The target was a type II toxin-antitoxin system RelE/ParE family toxin, possibly just one domain of it, and the binder was a nanobody (VHH). Binding was predicted by computation throughout, as were all the structures, and nothing was measured.

Target sequence: MKVSIHAGQRFLERVIATRNYTCFDVNTAIAYLEKVLEDVVPTSRTAQFALPGFENYKVVYRDNNVITIIPKGDKHV

Starting nanobody: QVQLQESGGGLVQPGGSLRLSCAASGSVSSIKASGWYRQAPGKQREPVAISTDDGATLYAEPVKGRFTISRDNAQNKVYLQMNSLKPEDTAVYYCWLRLSGRGRQSWGQGTQVTVSS

Predicted starting complex, target first:
């Protein structure tokens, strides 16, 4: 599955917890997340599932794309 | 089917250094991604340093400039060099590796790092 720029930014901000990142850092976050998620096979066009290794965060998935990463229990529209 | 063993943890004084190692055993192929994570008591697990197979790295803000992730592909080992250690670095440190091939990722068992005078 592919990881969006937005999801890469949320990973840096929320999971790594850094605010001073470059576009290069976003590309690194995207590449890393794609490796973390390589074995995950969503069963529907849309899904939310725990980020592997970080059960307090969810991946928001749509149509082979990771749209964003949100804290568990958080509702974002 | 891949087993990871961390080593190099221990008790160290503030300002000291430690080098953590993560060794993969079993049917080991090339490392595609690796990461070091830590968990302090009462806190959630957090990433410390990550790397991808193109050599790019990311560090959590509290450790930037002090910690360095590296790897030895010939030996299938990943390292975390930790310098200028602070009491707030006290945690159990875990490695995570993604190897080439389907289903080839694993977490280590963890190694304790304690920074205290």
């Amino acid at each position: 599955m592919k990881v969006s720029i937005h999801a890469g930014q949320r990973f840096l901000e929320r999971v790594i917890a850094t605010r001073n990142y470059t576009c290069f850092d976003v590309n690194t976050a995207i590449a890393y997340l794609e490796k973390v998620l390589e074995d995950v096979v969503p069963t529907s066009r849309t899904a939310q599932f725990a980020l592997p290794g970080f059960e307090n965060y969810k991946v928001v998935y749509r149509d082979n794309n990771v749209i964003t990463i949100i804290p568990k229990g958080d509702k974002h529209v | 089917q891949v087993q990871l063993q961390e080593s190099g943890g221990g008790l160290v004084q503030p300002g000291g250094s430690l080098r953590l190692s993560c060794a993969a055993s079993g049917s080991v192929s090339s490392i595609k991604a690796s990461g070091w994570y830590r968990q302090a008591p009462g806190k959630q697990r957090e990433p410390v340093a990550i790397s991808t197979d193109d050599g790019a790295t990311l560090y959590a803000e509290p450790v930037k400039g002090r910690f360095t992730i590296s790897r030895d592909n010939a030996q299938n080992k990943v390292y975390l060099q930790m310098n200028s250690l602070k009491p707030e670095d006290t945690a159990v440190y875990y490695c995570w590796l993604r190897l080439s091939g389907r289903g080839r990722q694993s977490w280590g068992q963890g190694t304790q790092v304690t920074v205290s005078s």

Residues are numbered sequentially along each chain, not by an antibody scheme. The starting design sat against the target's helices and neighbouring loops, using framework as well as CDR residues. Target Y32 was surrounded by the binder's A33, Y37, I50, T52 and W96. In CDR2, A56 and L58 lay against the helix around target T28, while framework P47 rested on target V15, I16 and F54. CDR3 supplied polar contacts, with R98 forming salt bridges to target E38 and D39.

Each mutant was made from the best design so far and compared with it. Swaps always refer to the binder, and were carried forward only where stated.

## Y59F + Q105L

Y59 in CDR2 only grazed target I16, while Q105 in CDR3 hydrogen-bonded to target D39. Predicted affinity decreased. F59 kept the glancing contact, but L105 had no steady partner, and binder W107 came off target G53. Leucine cannot hydrogen-bond through its side chain, a plausible cost beside an aspartate, though the swaps were not tested separately.

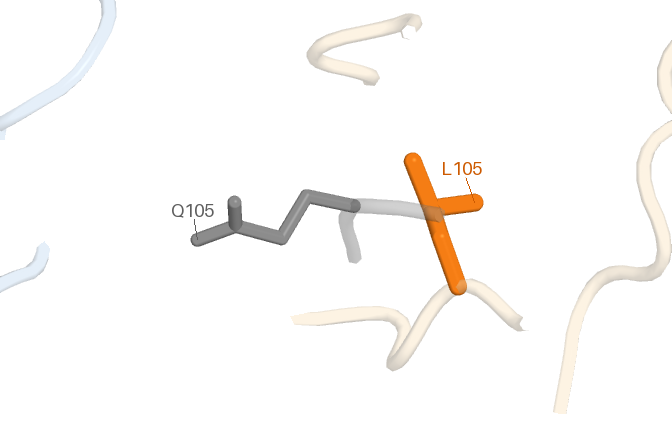
Q105L with the old binder laid onto the new pose, old side chain gray and new orange; target residues would be blue, but none is close enough to be drawn. Here and below, any dashes link polar atoms that lie close in one sampled model; the text counts only contacts that most of the models share.

## T57K + G103S

T57 in CDR2 lay at the fringe of target T28, and the backbone of G103 in CDR3 hydrogen-bonded to target D39. Predicted affinity was essentially unchanged. K57 stayed peripheral and S103 lost the hydrogen bond. New packing elsewhere, including binder L58 on target F11, may have compensated.

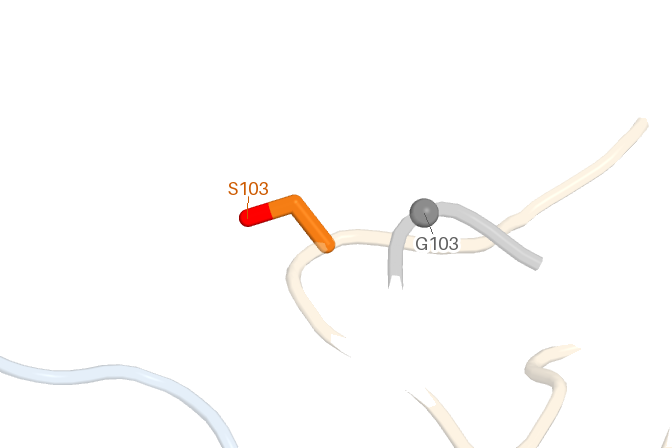
G103S with the old binder laid onto the new pose and no target residue near enough to show.

## I50W

I50 in CDR2 packed against target Y32. The mutant was a much poorer predicted binder. Tryptophan reached target I16 and F54 as well as Y32, but binder P47, A56 and L58 lost contacts with target I16, T28 and D25, respectively. The large ring probably made room for itself at its neighbours' expense.

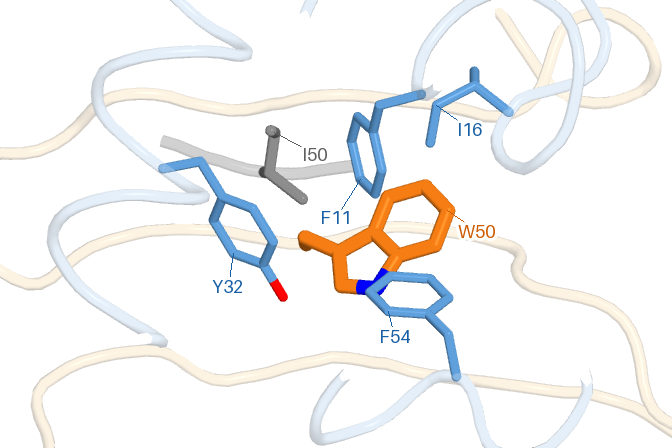
I50W with target F11, I16, Y32 and F54.

## S34N + I50K

S34 in CDR1 brushed target Y32, the ring on which I50 rested. Predicted affinity was far lower. N34 made no lasting contact, while K50 lay along target F11, I16 and Y32 and hydrogen-bonded to the tyrosine. One hydrogen bond was probably poor payment for placing a charge among hydrophobic residues, and binder A56 and L58 also lost packing.

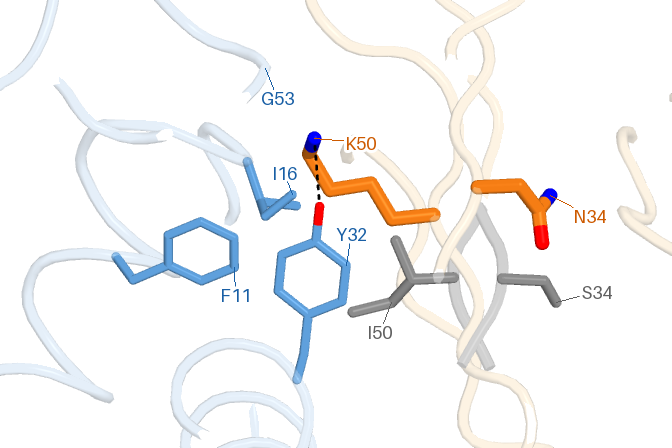
S34N + I50K with target F11, I16, Y32 and G53.

## R98D + R104K

In CDR3, R98 formed salt bridges with target E38 and D39, and R104 was marginally in contact with D39. This pair was inferior by the score. D98 merely packed on target V36, and K104 had no stable contact. Reversing the charge at 98 removed both bridges and brought an acid toward an acidic patch, the likeliest explanation.

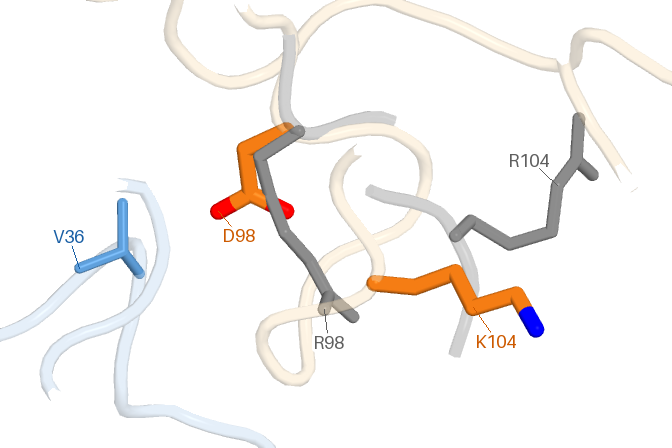
R98D + R104K with target V36, the old binder laid onto the new pose.

## I50Q + A56P

These CDR2 swaps replaced I50, which sat on target Y32, and A56, which sat on target T28. Predicted affinity decreased sharply. The mutant could not be placed on the target with confidence, so its contacts were unknown. A polar amide in a hydrophobic site or a proline constraining the loop could each have been responsible.

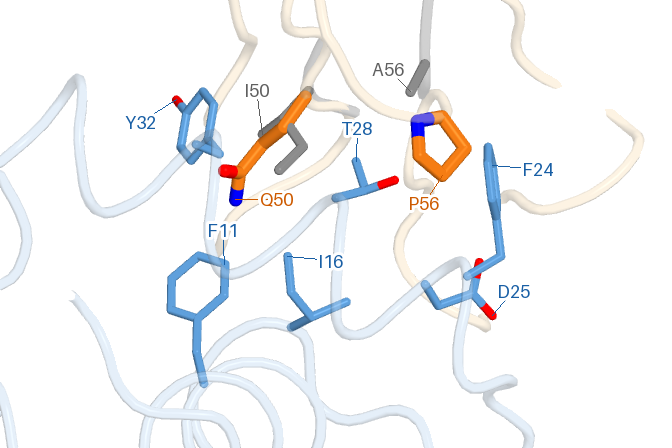
I50Q + A56P laid onto the earlier design's pose, with target F11, I16, F24, D25, T28 and Y32.

## I50W + T52V

I50 and T52 both packed on target Y32, with T52 also reaching target A31. The result was far inferior by the score. W50 again spanned target I16, Y32 and F54, while V52 kept only Y32. Since tryptophan alone had already been costly, little could be concluded about valine.

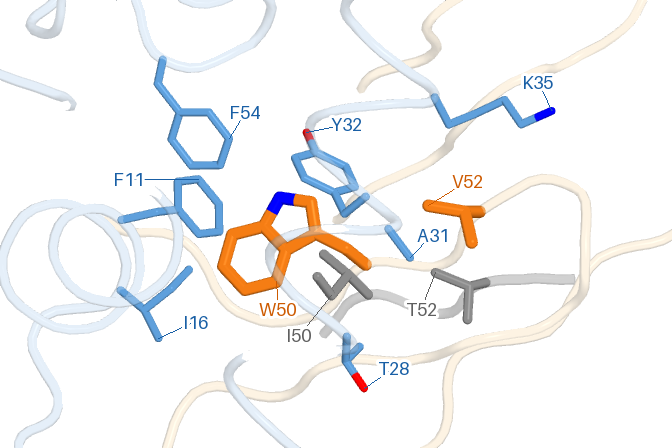
I50W + T52V with target F11, I16, T28, A31, Y32, K35 and F54.

## L58G

L58 in CDR2 covered target L12, D25, T28 and A29. Without its side chain, predicted affinity was much lower, and no reliable pose emerged. The leucine probably anchored CDR2 across these helical residues, whereas glycine offered no side chain to bury and may have loosened the backbone.

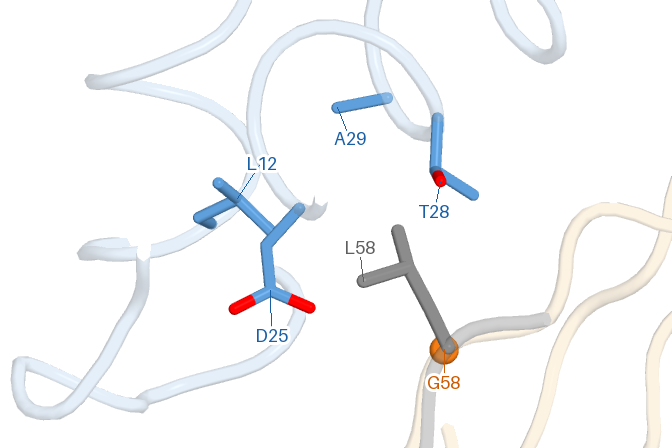
L58G with target L12, D25, T28 and A29.

## S51T

S51 in CDR2 made only slight contact with target Y32. The mutant was about equal by the score. T51 did not engage the target steadily, suggesting that this small change lay outside the working interface.

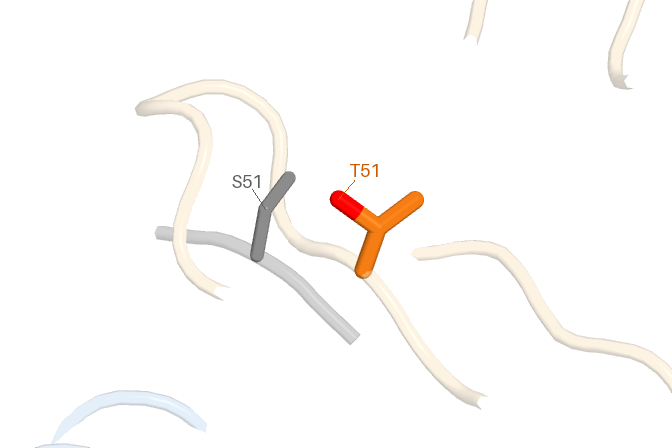
S51T, with no target residue within drawing distance.

## I50L + A56N

I50 rested on target Y32 and A56 on target T28. Predicted affinity increased, and both swaps were carried forward. L50 packed on three target aromatics, F11, Y32 and F54, while N56 stayed on T28. Binder L58 traded target L12 and D25 for Y32. Leucine branches farther from the backbone than isoleucine, which may have let it fill the aromatic cluster without added bulk, although this pair alone could not assign the credit.

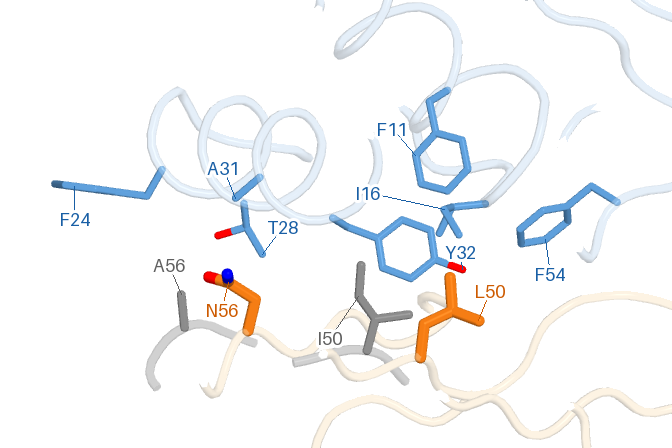
I50L + A56N with target F11, I16, F24, T28, A31, Y32 and F54.

## L50I + N56T

L50 sat among target F11, Y32 and F54, and N56 lay against target T28. Compared with the best design so far, this was a poorer predicted binder. I50 held F11 and Y32 but missed F54, while T56 still met T28. Less complete packing in the aromatic cluster was a reasonable explanation, though threonine may have contributed.

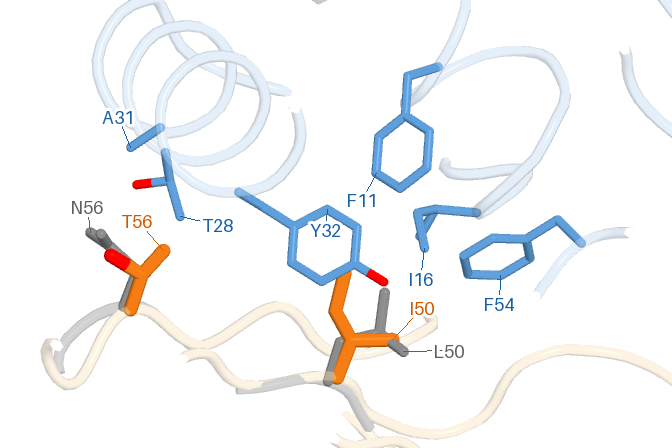
L50I + N56T with target F11, I16, T28, A31, Y32 and F54.

## L50W

Here L50 alone was replaced, at its site between target F11, Y32 and F54. A large decrease in predicted affinity followed. W50 contacted target I16 in place of F11, binder P47 and N56 lost packing, and binder E61 lost its hydrogen bond to target T18. Again the ring seemed too bulky to leave the surrounding interface intact.

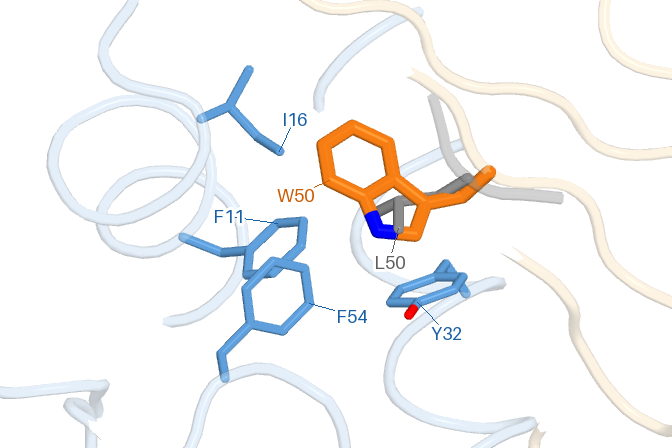
L50W with target F11, I16, Y32 and F54.

## D54E

Binder D54 in CDR2 only just reached target K35. Predicted affinity was higher with glutamate, and this mutant became the best design so far. E54 packed against the lysine and formed a salt bridge with it. The charge was unchanged, so the extra methylene probably helped by bringing the carboxylate within range.

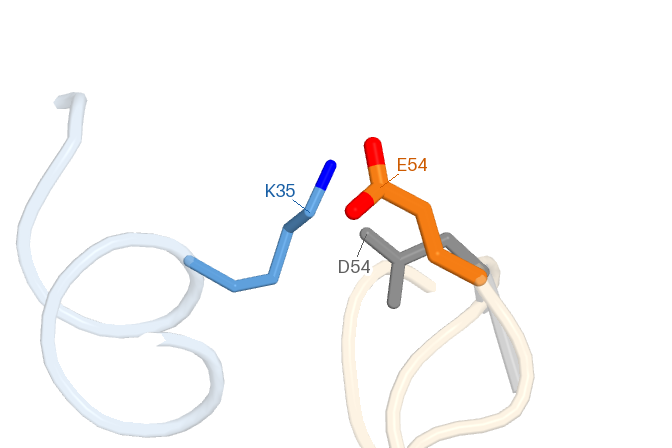
D54E with target K35.

## R98W + G103K

By now R98 formed a salt bridge with target D39, hydrogen-bonded to the backbone of target V36 and packed on target P52. G103 only skimmed D39. The mutant proved far inferior by the score. W98 packed on target Y32 and V36 but lost the polar bonds, and K103 found no steady partner. Hydrophobic bulk apparently could not replace arginine here, and the added lysine did not restore the bridge.

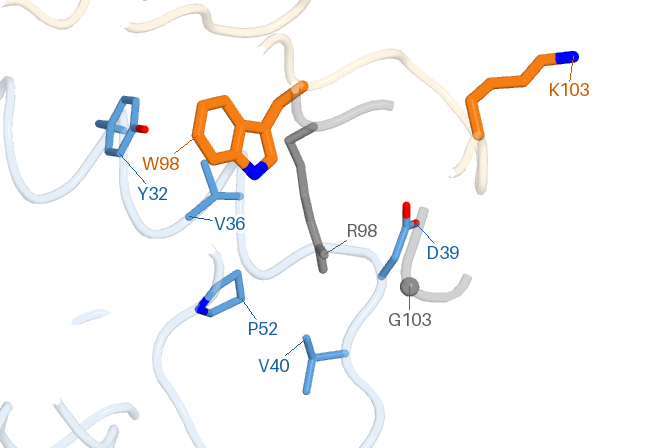
R98W + G103K with target Y32, V36, D39, V40 and P52.

## L50I

This swap returned L50, in contact with target F11, Y32 and F54, to the starting residue. Predicted affinity decreased greatly. I50 touched only Y32, and binder K32 lost its contacts with target K35, E38 and D39. As a single swap between isomers, it isolated the value of leucine and pointed to shape, beyond hydrophobicity alone, as the reason.

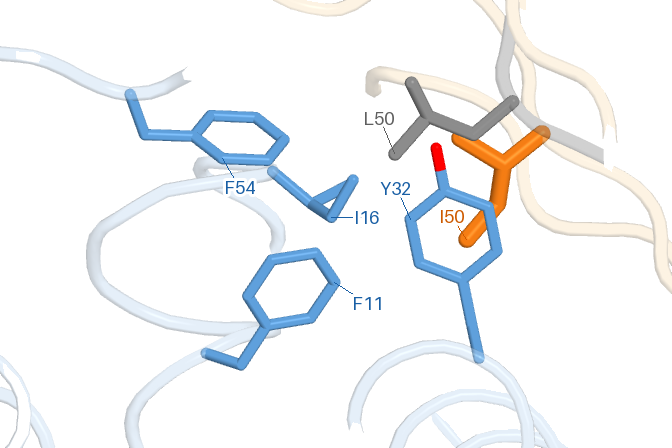
L50I with target F11, I16, Y32 and F54.

## N56Q + G103N

Binder N56 lightly touched target T28 and A31, as G103 did target D39. There was no clear change in predicted affinity. Q56 packed on T28 and N103 made no consistent contact. Binder K32 lost its salt bridge to target D39 and sat near the like charge of target K35, apparently at little net cost.

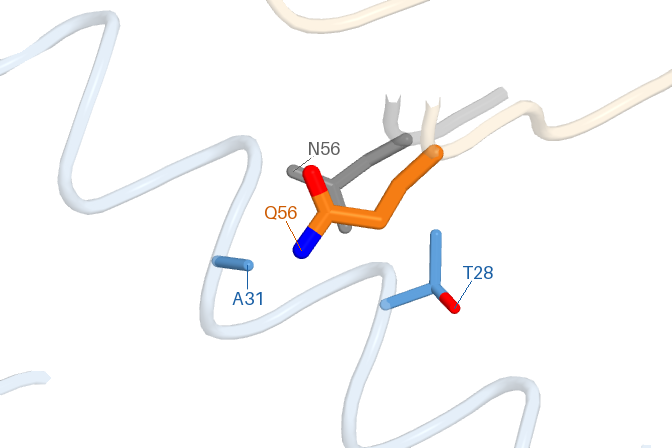
N56Q with target T28 and A31.

## L50I + N56Y

L50 filled the space between target F11, Y32 and F54, while N56 bordered target T28 and A31. This combination was a far poorer predicted binder. I50 again kept only Y32, and Y56 lay on T28. L50I alone had caused a large loss, so the tyrosine need not have been harmful, but it offered no rescue.

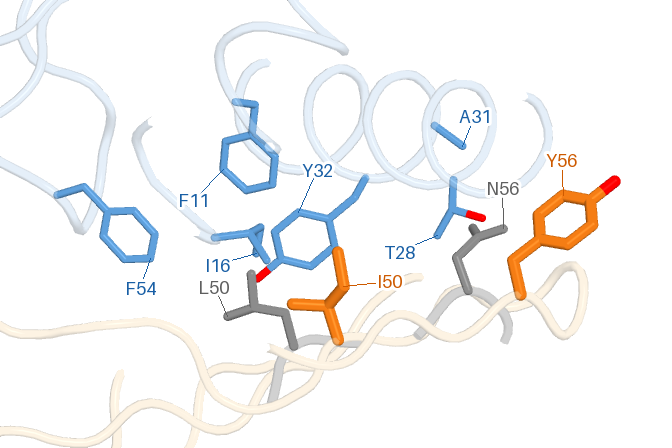
L50I + N56Y with target F11, I16, T28, A31, Y32 and F54.

## G55D + Y59F

In CDR2, G55 had no regular contact with the target and Y59 grazed target I16. The mutant was superior by the score, and both swaps were kept. D55 remained out of contact and F59 still only grazed I16, though binder N56 now packed on target A31. The contacts hardly explained the gain, and neither swap could be credited alone. Y59F had earlier accompanied a loss when paired with Q105L.

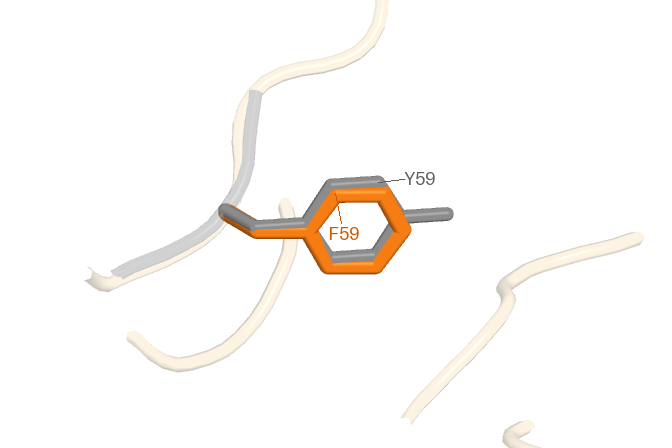
Y59F, with no target residue close enough to appear.

## S51F + G101K

S51 in CDR2 was at the edge of target Y32, and G101 in CDR3 at the edge of target D39. Predicted affinity was markedly lower. F51 gained no real packing, K101 had no steady contact, and binder D53 stopped packing on target K35. These small changes did not account for the size of the loss; the larger side chains may have disturbed the loops.

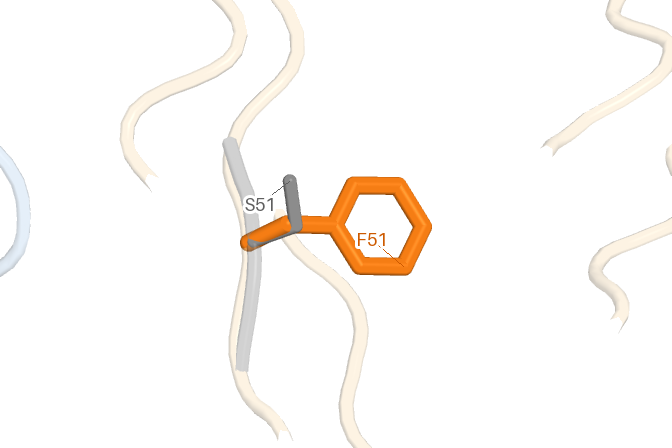
S51F, with no target residue near enough to be drawn.

## What the predictions favor

The best design overall carried I50L + D54E + G55D + A56N + Y59F. It was a far better predicted binder than the start, with a confidently modelled interface.

Final nanobody: QVQLQESGGGLVQPGGSLRLSCAASGSVSSIKASGWYRQAPGKQREPVALSTDEDNTLFAEPVKGRFTISRDNAQNKVYLQMNSLKPEDTAVYYCWLRLSGRGRQSWGQGTQVTVSS

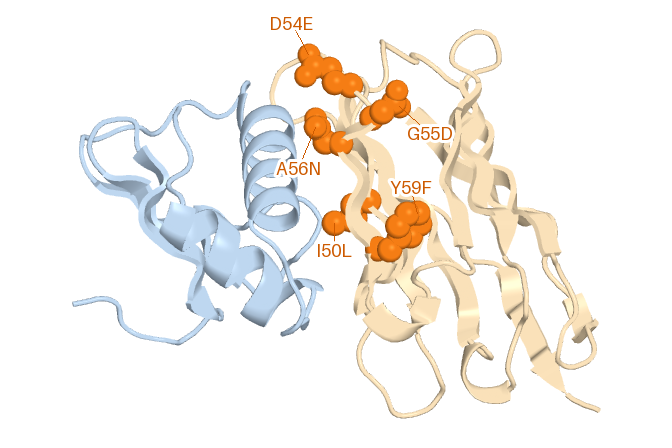
The whole final complex, target pale blue and binder pale orange, with side chains that differ from the start as orange spheres.

The predictions favored a closely fitted hydrophobic core. Binder position 50 needed leucine to meet target F11, Y32 and F54 together. L58 extended that core over target F11, T28, A29 and Y32, while framework Y37 and P47 also packed on target F54.

Around the core, they favored complementary charge. Target K35 suited an acidic CDR2: D54E raised predicted affinity, although in the final model the salt bridge came from neighbouring binder D53. The target's acidic E38 and D39 suited basic partners, with binder K32 bridging both and R98 bridging D39. Position 56 appeared more tolerant, accepting asparagine or glutamine.

The clearest things to avoid were tryptophan or isoleucine at binder position 50 and glycine at 58. With less certainty, since they came from paired swaps, the predictions also disfavored polar or charged residues at 50, replacing R98 with an acid or an aromatic, losing the hydrogen-bonding side chain at 105, and adding bulk at 51 and 101.